# Designing a minibinder for an arginine repressor

The target is the arginine repressor from Spirochaetota.

Target sequence: MKERTLRLRAIKKLIRAHRIRSQEVLLTQLQNEGFQVTQATLSRDLKYLKVGKVSEGDEGYFYALPSDDDRRESERHHIQDFLRGYISLEFSRPVGVIRTLTGHANSVAIALDSLHLEGLIGTIAGDDAVLVVLAENITGEQFLETLRTRIPEFEE

Starting binder sequence: HNSGGSIFVSLRARGVLVAAKIPMNGMDEARKAMRRFLEGVGKDVEDLRQLLEMLKIAAKIHPPPRSEYLKEFVKLAEEKLAKEEAEEAKHHH

This is the structural model for those sequences.
């Protein structure tokens, strides 16, 4: 097995097995398993694996992987949630505003985040609107094309 | 099902998606969730600046009561950003 493949597998195992709260702790554990990894390489690995931070009640955040036991079905549910709530999208520098059916903004935002769309930095959802923030190098038209690619029923 | 409502916020910080649901069932509980989210975002000044810009825009476009919670979130984010900017300045002379 190639070194990168073994390293990525070890990262996944450690994150699943432990409540790791810092990159420094994760790096130390990888080094204890014999991997020679820099912080920069580990940061790229975490981005590649789409690792997130989740809160657990009163103790802050720890690293977690996206669910991968039914990734395709989970993705289909998120696409349906998006389409169910979506009304319109309008861009105004530096952001976009998605209008949704009342009460659907959270599920639309969760769907967008869960699809791991390239160039989406973050969202803020209220009741009938989702603010989307794009990376500086991503235009509104590029984001629309990403949506069209990932959500076949989407047409704007 | 959620009759009290909430604010969903997410930000990709240093390659990692940080997300939280901020309850609107009282400012004390909301502040706890806001502080936990800010800890999750971390100490990077650029990430915090981007978050602050997002929150300010959201506070302007959302009606009460969401706007009031978002304004408090802005205040907490400003406090954290100011702290981290001061720490960064010490290391750069």
């Amino acid at each position: 097995m190639k070194e990168r493949t073994l390293r990525l597998r070890a990262i996944k195992k450690l994150i699943r097995a432990h409540r790791i709260r810092s990159q420094e702790v994760l790096l130390t554990q990888l080094q204890n398993e014999g991997f020679q990894v820099t912080q920069a390489t580990l940061s790229r690995d975490l981005k590649y694996l789409k690792v997130g931070k989740v809160s657990e009640g009163d103790e802050g955040y720890f690293y977690a992987l996206p669910s991968d036991d039914d990734r395709r079905e989970s993705e289909r549910h998120h696409i349906q949630d998006f389409l169910r709530g979506y009304i319109s999208l309008e861009f105004s520098r530096p952001v976009g505003v998605i209008r949704t059916l009342t009460g659907h903004a959270n599920s639309v935002a969760i769907a967008l985040d869960s699809l791991h769309l390239e160039g989406l930095i973050g969202t803020i959802a209220g009741d009938d609107a989702v603010l989307v923030v794009l990376a500086e190098n991503i235009t509104g038209e590029q984001f629309l094309e990403t949506l069209r690619t990932r959500i076949p029923e989407f047409e704007e | 099902h959620n009759s009290g409502g909430s604010i969903f916020v997410s930000l990709r910080a240093r390659g990692v998606l940080v997300a939280a649901k901020i309850p609107m069932n009282g400012m004390d509980e909301a502040r706890k969730a806001m502080r936990r989210f800010l800890e999750g975002v971390g100490k990077d000044v650029e990430d915090l600046r981007q978050l602050l810009e997002m929150l300010k825009i959201a506070a302007k476009i959302h009606p009460p009561p969401r706007s009031e919670y978002l304004k408090e979130f802005v205040k907490l984010a400003e406090e954290k950003l100011a702290k981290e900017e001061a720490e960064e300045a010490k290391h750069h002379h």

Every verdict on binding is a prediction from a modeled interface, so structures and outcomes alike are computed, not measured.

## The first two helices

Problem: What does G40A do in the binder's first helix?

Solution: The design ranks about the same, and the start remains the running best. Glycine and alanine both make a backbone hydrogen bond to target K53. The added methyl group brings contact with target Y61, but no evident advantage.

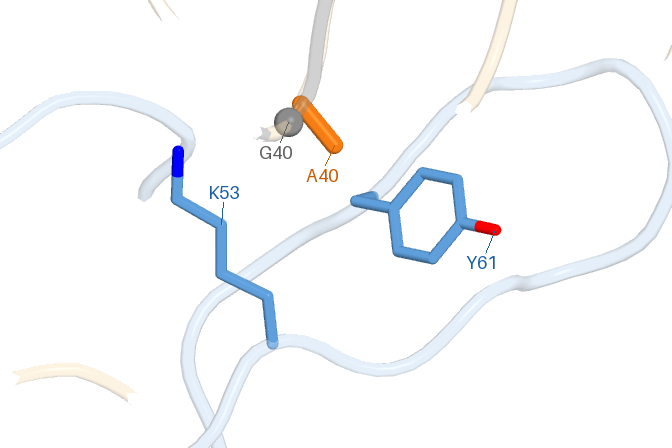
G40A beside target K53 and Y61, with the old side chain in gray, the new one in orange and target residues in blue. Throughout, dashed lines are the polar contacts of just the one model drawn; some don't hold up in repeat predictions, and the text doesn't count them.

Problem: How does L55F, which puts an aromatic ring on the binder's second helix, compare with the start?

Solution: Predicted binding is essentially unchanged, so leucine stays. Either side chain rests against target I124, and the larger one finds no additional partner.

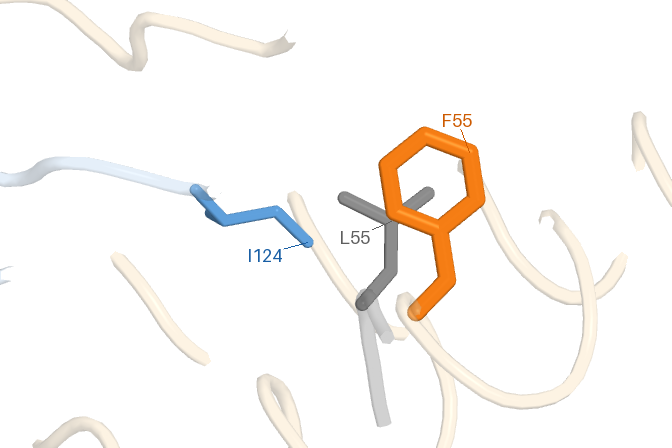
L55F next to target I124.

## The strands and the helices that bind with them

Problem: F8Y adds a hydroxyl to a ring on the binder's first strand. What follows?

Solution: This design is a far better predicted binder and becomes the running best. Like phenylalanine, tyrosine lies against target A109 and I110 and shares a backbone hydrogen bond with target A125. It also contacts N106 and D113 on the target helix, hydrogen-bonding to D113. The likely advantage is that the ring still covers the nonpolar patch while the hydroxyl reaches a carboxylate at its edge. Elsewhere, binder R66 gains a salt bridge with target D127.

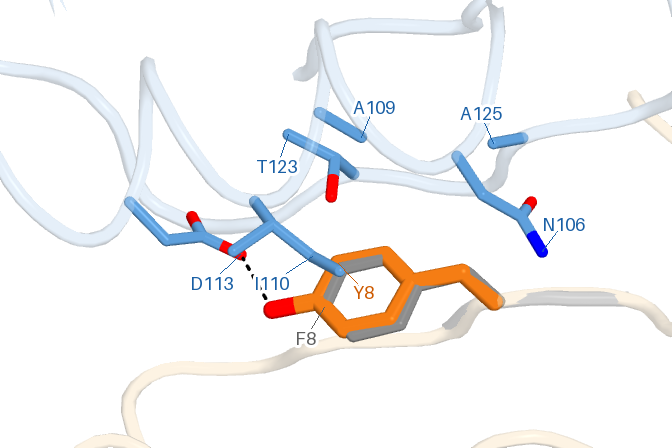
F8Y among target N106, A109, I110, D113, T123 and A125.

Problem: With Y8 now in the binder, how does G40A fare?

Solution: It ranks level with the running best and is not kept. Alanine again preserves the bond to target K53 and touches target Y61. Binder M54 gains contact with target T123, but three binder-to-target links drop out: Y8 to N106, the A19 backbone to Y61, and R66 to D127.

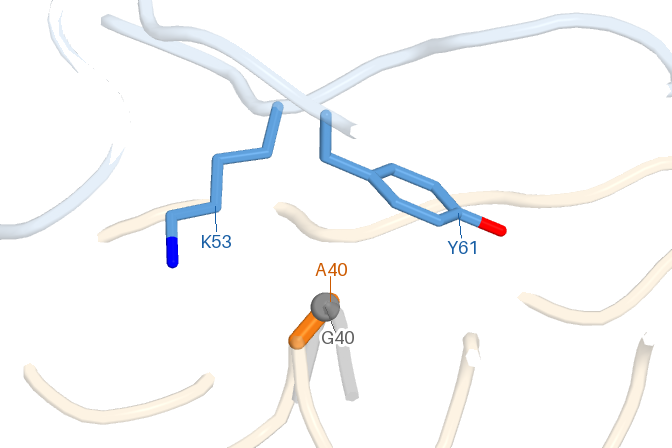
G40A with target K53 and Y61.

Problem: What happens when S10N exchanges one polar side chain for another on the first strand?

Solution: The design ranks far worse, and serine stays. Binder S10 hydrogen-bonds to the side chains of target D113 and T123 and to the T123 backbone. With asparagine, the binder cannot be placed reliably on the target, so its new contacts are unknown. A longer amide plausibly fails to fit a network spaced for a short hydroxyl.

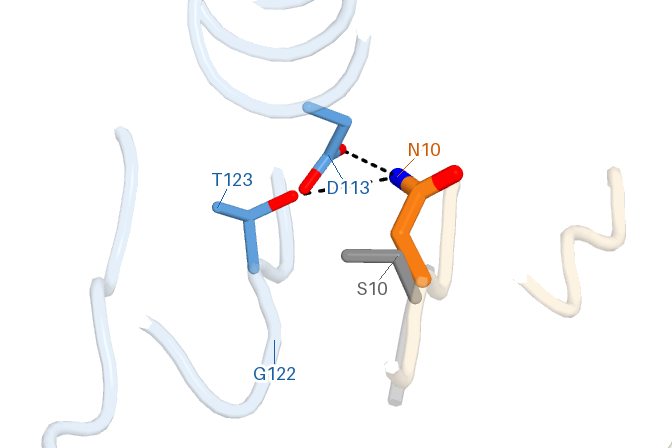
S10N near target D113, G122 and T123.

Problem: A20S adds a hydroxyl on the binder's second strand. Where does it rank?

Solution: It comes out about even, and alanine is retained. Both residues only graze target Y61, which suggests that the hydroxyl has little to do. Binder H62 picks up a contact with target G126 without a clear benefit.

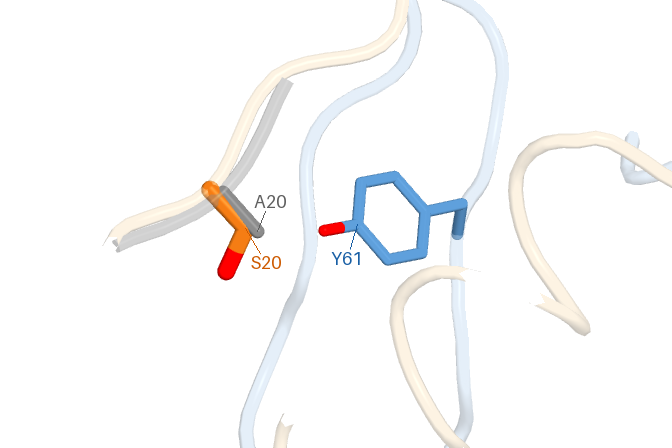
A20S beside target Y61.

Problem: What is the effect of S10K, which brings a positive charge to the first strand?

Solution: The replacement is predicted to destabilize the complex greatly and is dropped. Lysine might seem a natural partner for target D113, but the model yields no dependable arrangement of the two proteins. As with asparagine, the likely trouble is that a larger residue cannot reproduce serine's close bonds to target D113 and T123.

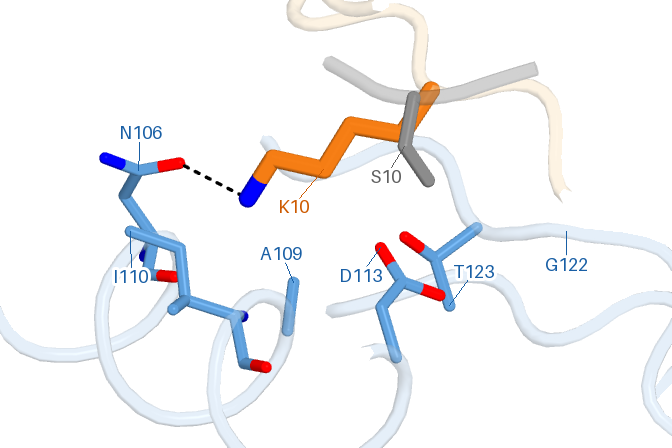
S10K with target N106, A109, I110, D113, G122 and T123.

Problem: V18L lengthens a nonpolar side chain on the second strand. How does the complex respond?

Solution: The result is a far poorer predicted binder, so valine remains. In the running best, binder V18 nestles against target K53 and Y61, whereas the leucine design has no trustworthy placement. Valine branches close to the backbone and suits strands, so leucine may disturb either the fit or the strand itself.

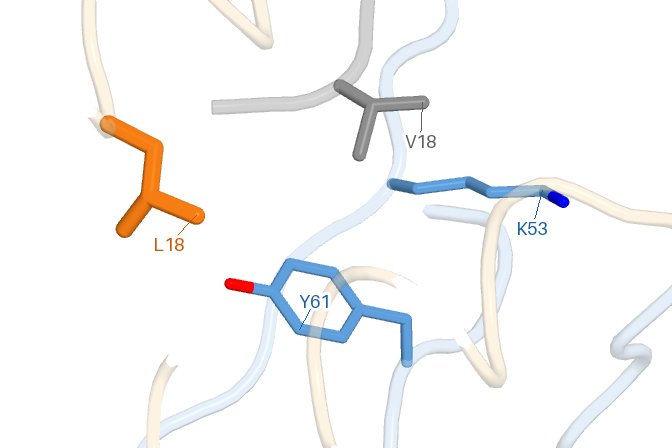
V18L laid onto the earlier design's pose, with target K53 and Y61.

Problem: What does L55F do in the second helix of a binder that carries Y8?

Solution: The ranking hardly moves, and leucine again stays. Both residues contact target I124. Binder Y8 and M54 gain packing with target A125 and T123, respectively, while binder R66 loses its salt bridge to target D127.

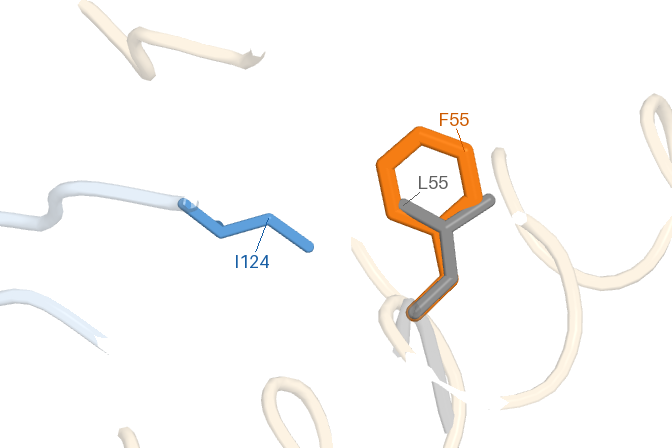
L55F against target I124.

## The later helices and the loops

Problem: R66E reverses a charge on the binder's third helix. What should we expect?

Solution: The replacement is predicted to stabilize the complex, making F8Y/R66E the running best. Arginine lies against target G126 and D127 and forms a salt bridge with the latter. Glutamate gives up that bridge, keeps the G126 contact and hydrogen-bonds to the D127 backbone. Binder H62 also gains contact with target I124 and hydrogen bonds to the backbone of target G126 and A129. Together, these new interactions appear to outweigh the lost charge pair.

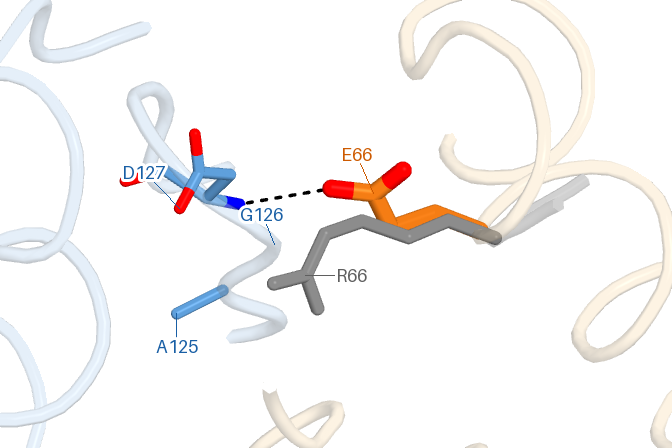
R66E alongside target A125, G126 and D127.

Problem: What comes of R14Q, which removes a charge from the loop between the binder's strands?

Solution: Predicted binding stays much the same, and arginine is kept. It merely brushes target Q23 and S43, and glutamine is just as loosely engaged with those two and target L46. Meanwhile, target N106 loses its hydrogen bond to binder S6 and gains contact with binder K21.

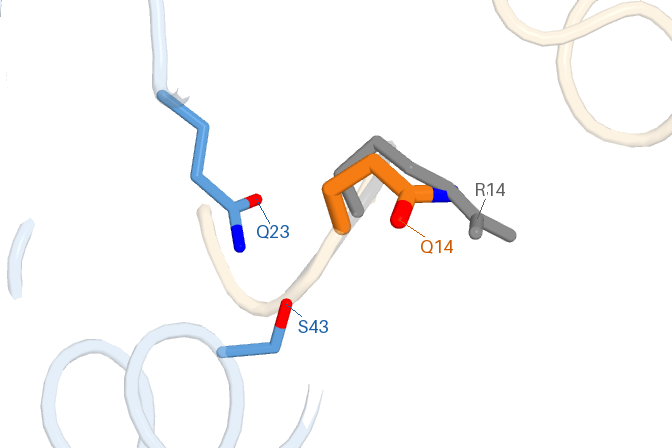
R14Q near target Q23 and S43.

Problem: M54F trades a flexible side chain for a rigid ring on the second helix. How does it compare?

Solution: The two designs rank about equally, so methionine stays. It contacts target G122, I124 and V133, while phenylalanine contacts target V95 and V133. Binder I61 gains contact with target L131 as binder L55 loses target I124. The nonpolar packing seems to be redistributed without being improved.

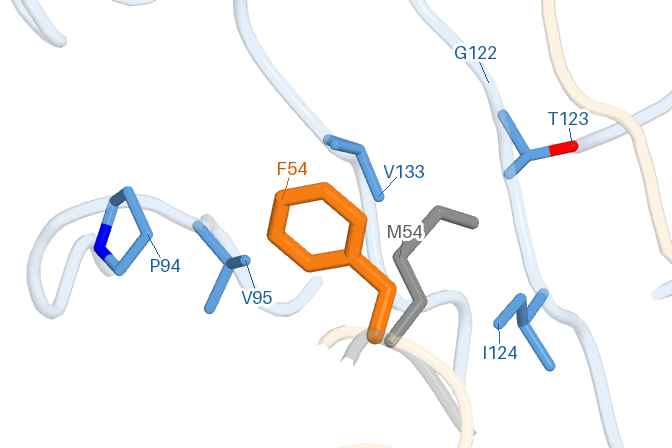
M54F among target P94, V95, G122, T123, I124 and V133.

Problem: How does N2S, in the loop at the binder's N terminus, affect the prediction?

Solution: It makes no appreciable difference and is not adopted. Neither residue holds a lasting contact with the target, which probably explains the indifference.

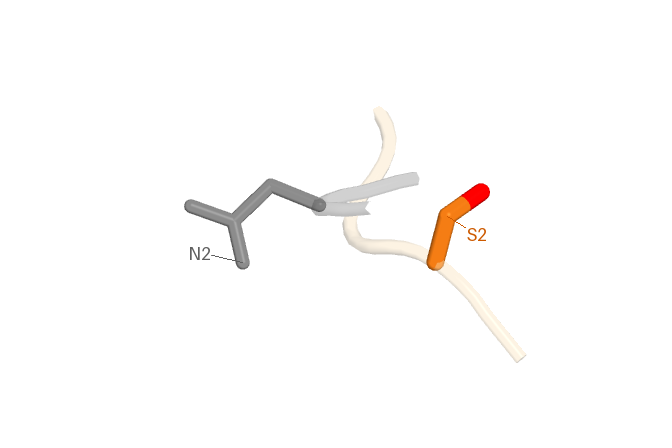
N2S with the old binder laid onto the new pose and no target residue close enough to draw.

## The second strand and first helix

Problem: A19Y puts an aromatic side chain on the second strand. What is the verdict?

Solution: This design ranks far worse, and alanine remains. Binder A19 makes a backbone hydrogen bond to target Y61; tyrosine loses it and contacts target I110 instead. Binder V16 also parts from target L46 and Y63, and binder L55 from target I124, although binder R12 gains a bond to the target D113 backbone. Such scattered changes suggest that the bulky ring shifts how the binder sits.

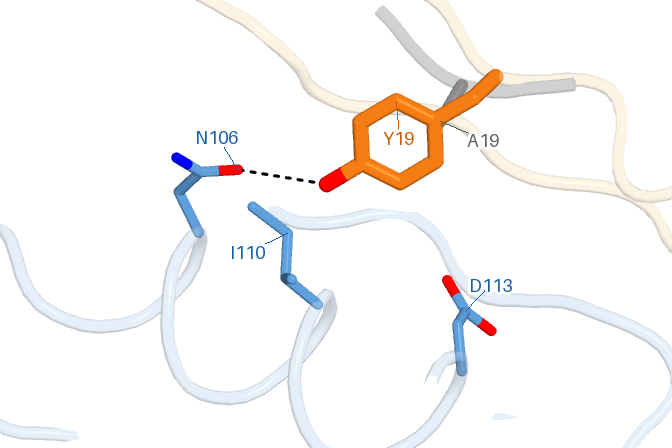
A19Y with target N106, I110 and D113.

Problem: What about L17M, which gives the same strand an unbranched side chain?

Solution: It is a comparable predicted binder, and leucine is retained. Both residues pair with the backbone of target K53 and lean on target D113. Their similar size probably lets either do the job.

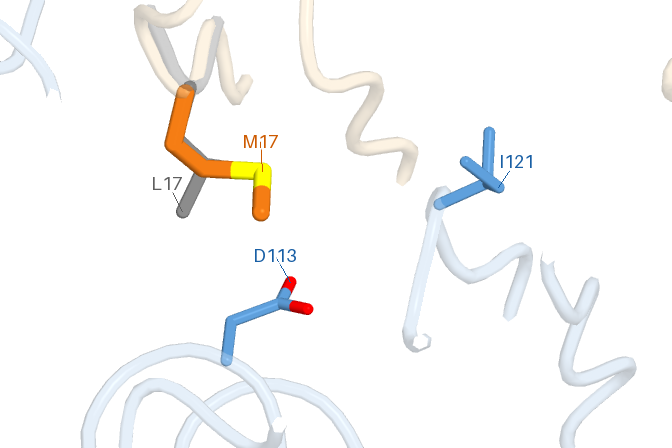
L17M beside target D113 and I121.

Problem: F37H places a more polar ring on the first helix. How does that design fare?

Solution: Its rank is about unchanged, so phenylalanine stays. Binder F37 only skims target Y61, and histidine has no persistent partner on the target, so there seems to be little contact to lose.

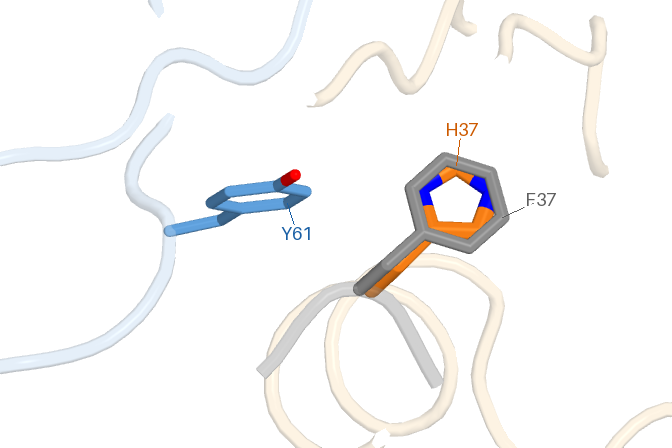
F37H near target Y61.

## The whole interface

The best design overall is F8Y/R66E, a far better predicted binder than the start, with a confidently modeled interface.

Final binder sequence: HNSGGSIYVSLRARGVLVAAKIPMNGMDEARKAMRRFLEGVGKDVEDLRQLLEMLKIAAKIHPPPESEYLKEFVKLAEEKLAKEEAEEAKHHH

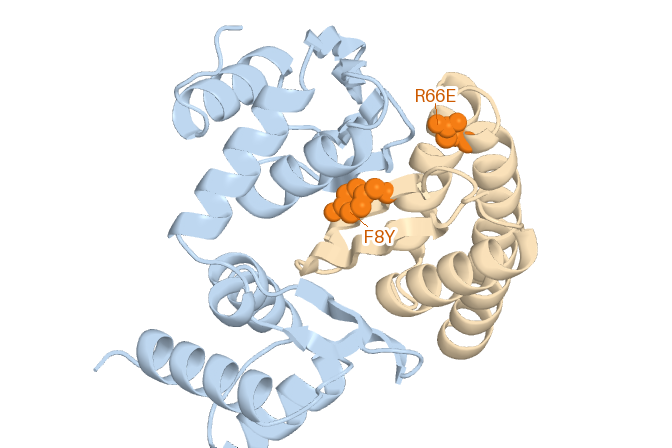
The final complex, with the target in pale blue, the binder in pale orange and the side chains changed by F8Y/R66E as orange spheres.

The predictions favor a binder whose first strand pairs with the backbone of target I121, T123 and A125. On that strand, they favor tyrosine at position 8, covering target A109 and I110 while bonding to D113, and a small serine at position 10, bonding to target D113 and T123. Asparagine and lysine are to be avoided at 10.

The binder's second strand makes backbone hydrogen bonds to target K53 and Y61. Here the predictions prefer compact residues: valine over leucine at 18, and alanine over tyrosine at 19. Position 17 accepts leucine or methionine.

On the second helix, nonpolar binder residues 54, 55, 57, 58 and 61 cover target V95, V97, I124, L131 and V133, with no predicted gain from phenylalanine at 54 or 55. At binder position 66, glutamate is favored over arginine, joining binder H62 in bonding to the backbone in and beside the target's G126–D127 loop. The replacements tried at binder positions 2, 14, 20, 37 and 40 matter little. Overall, the predictions favor well-placed hydrogen bonds around the existing nonpolar contacts, without extra bulk at binder positions 10, 18 and 19.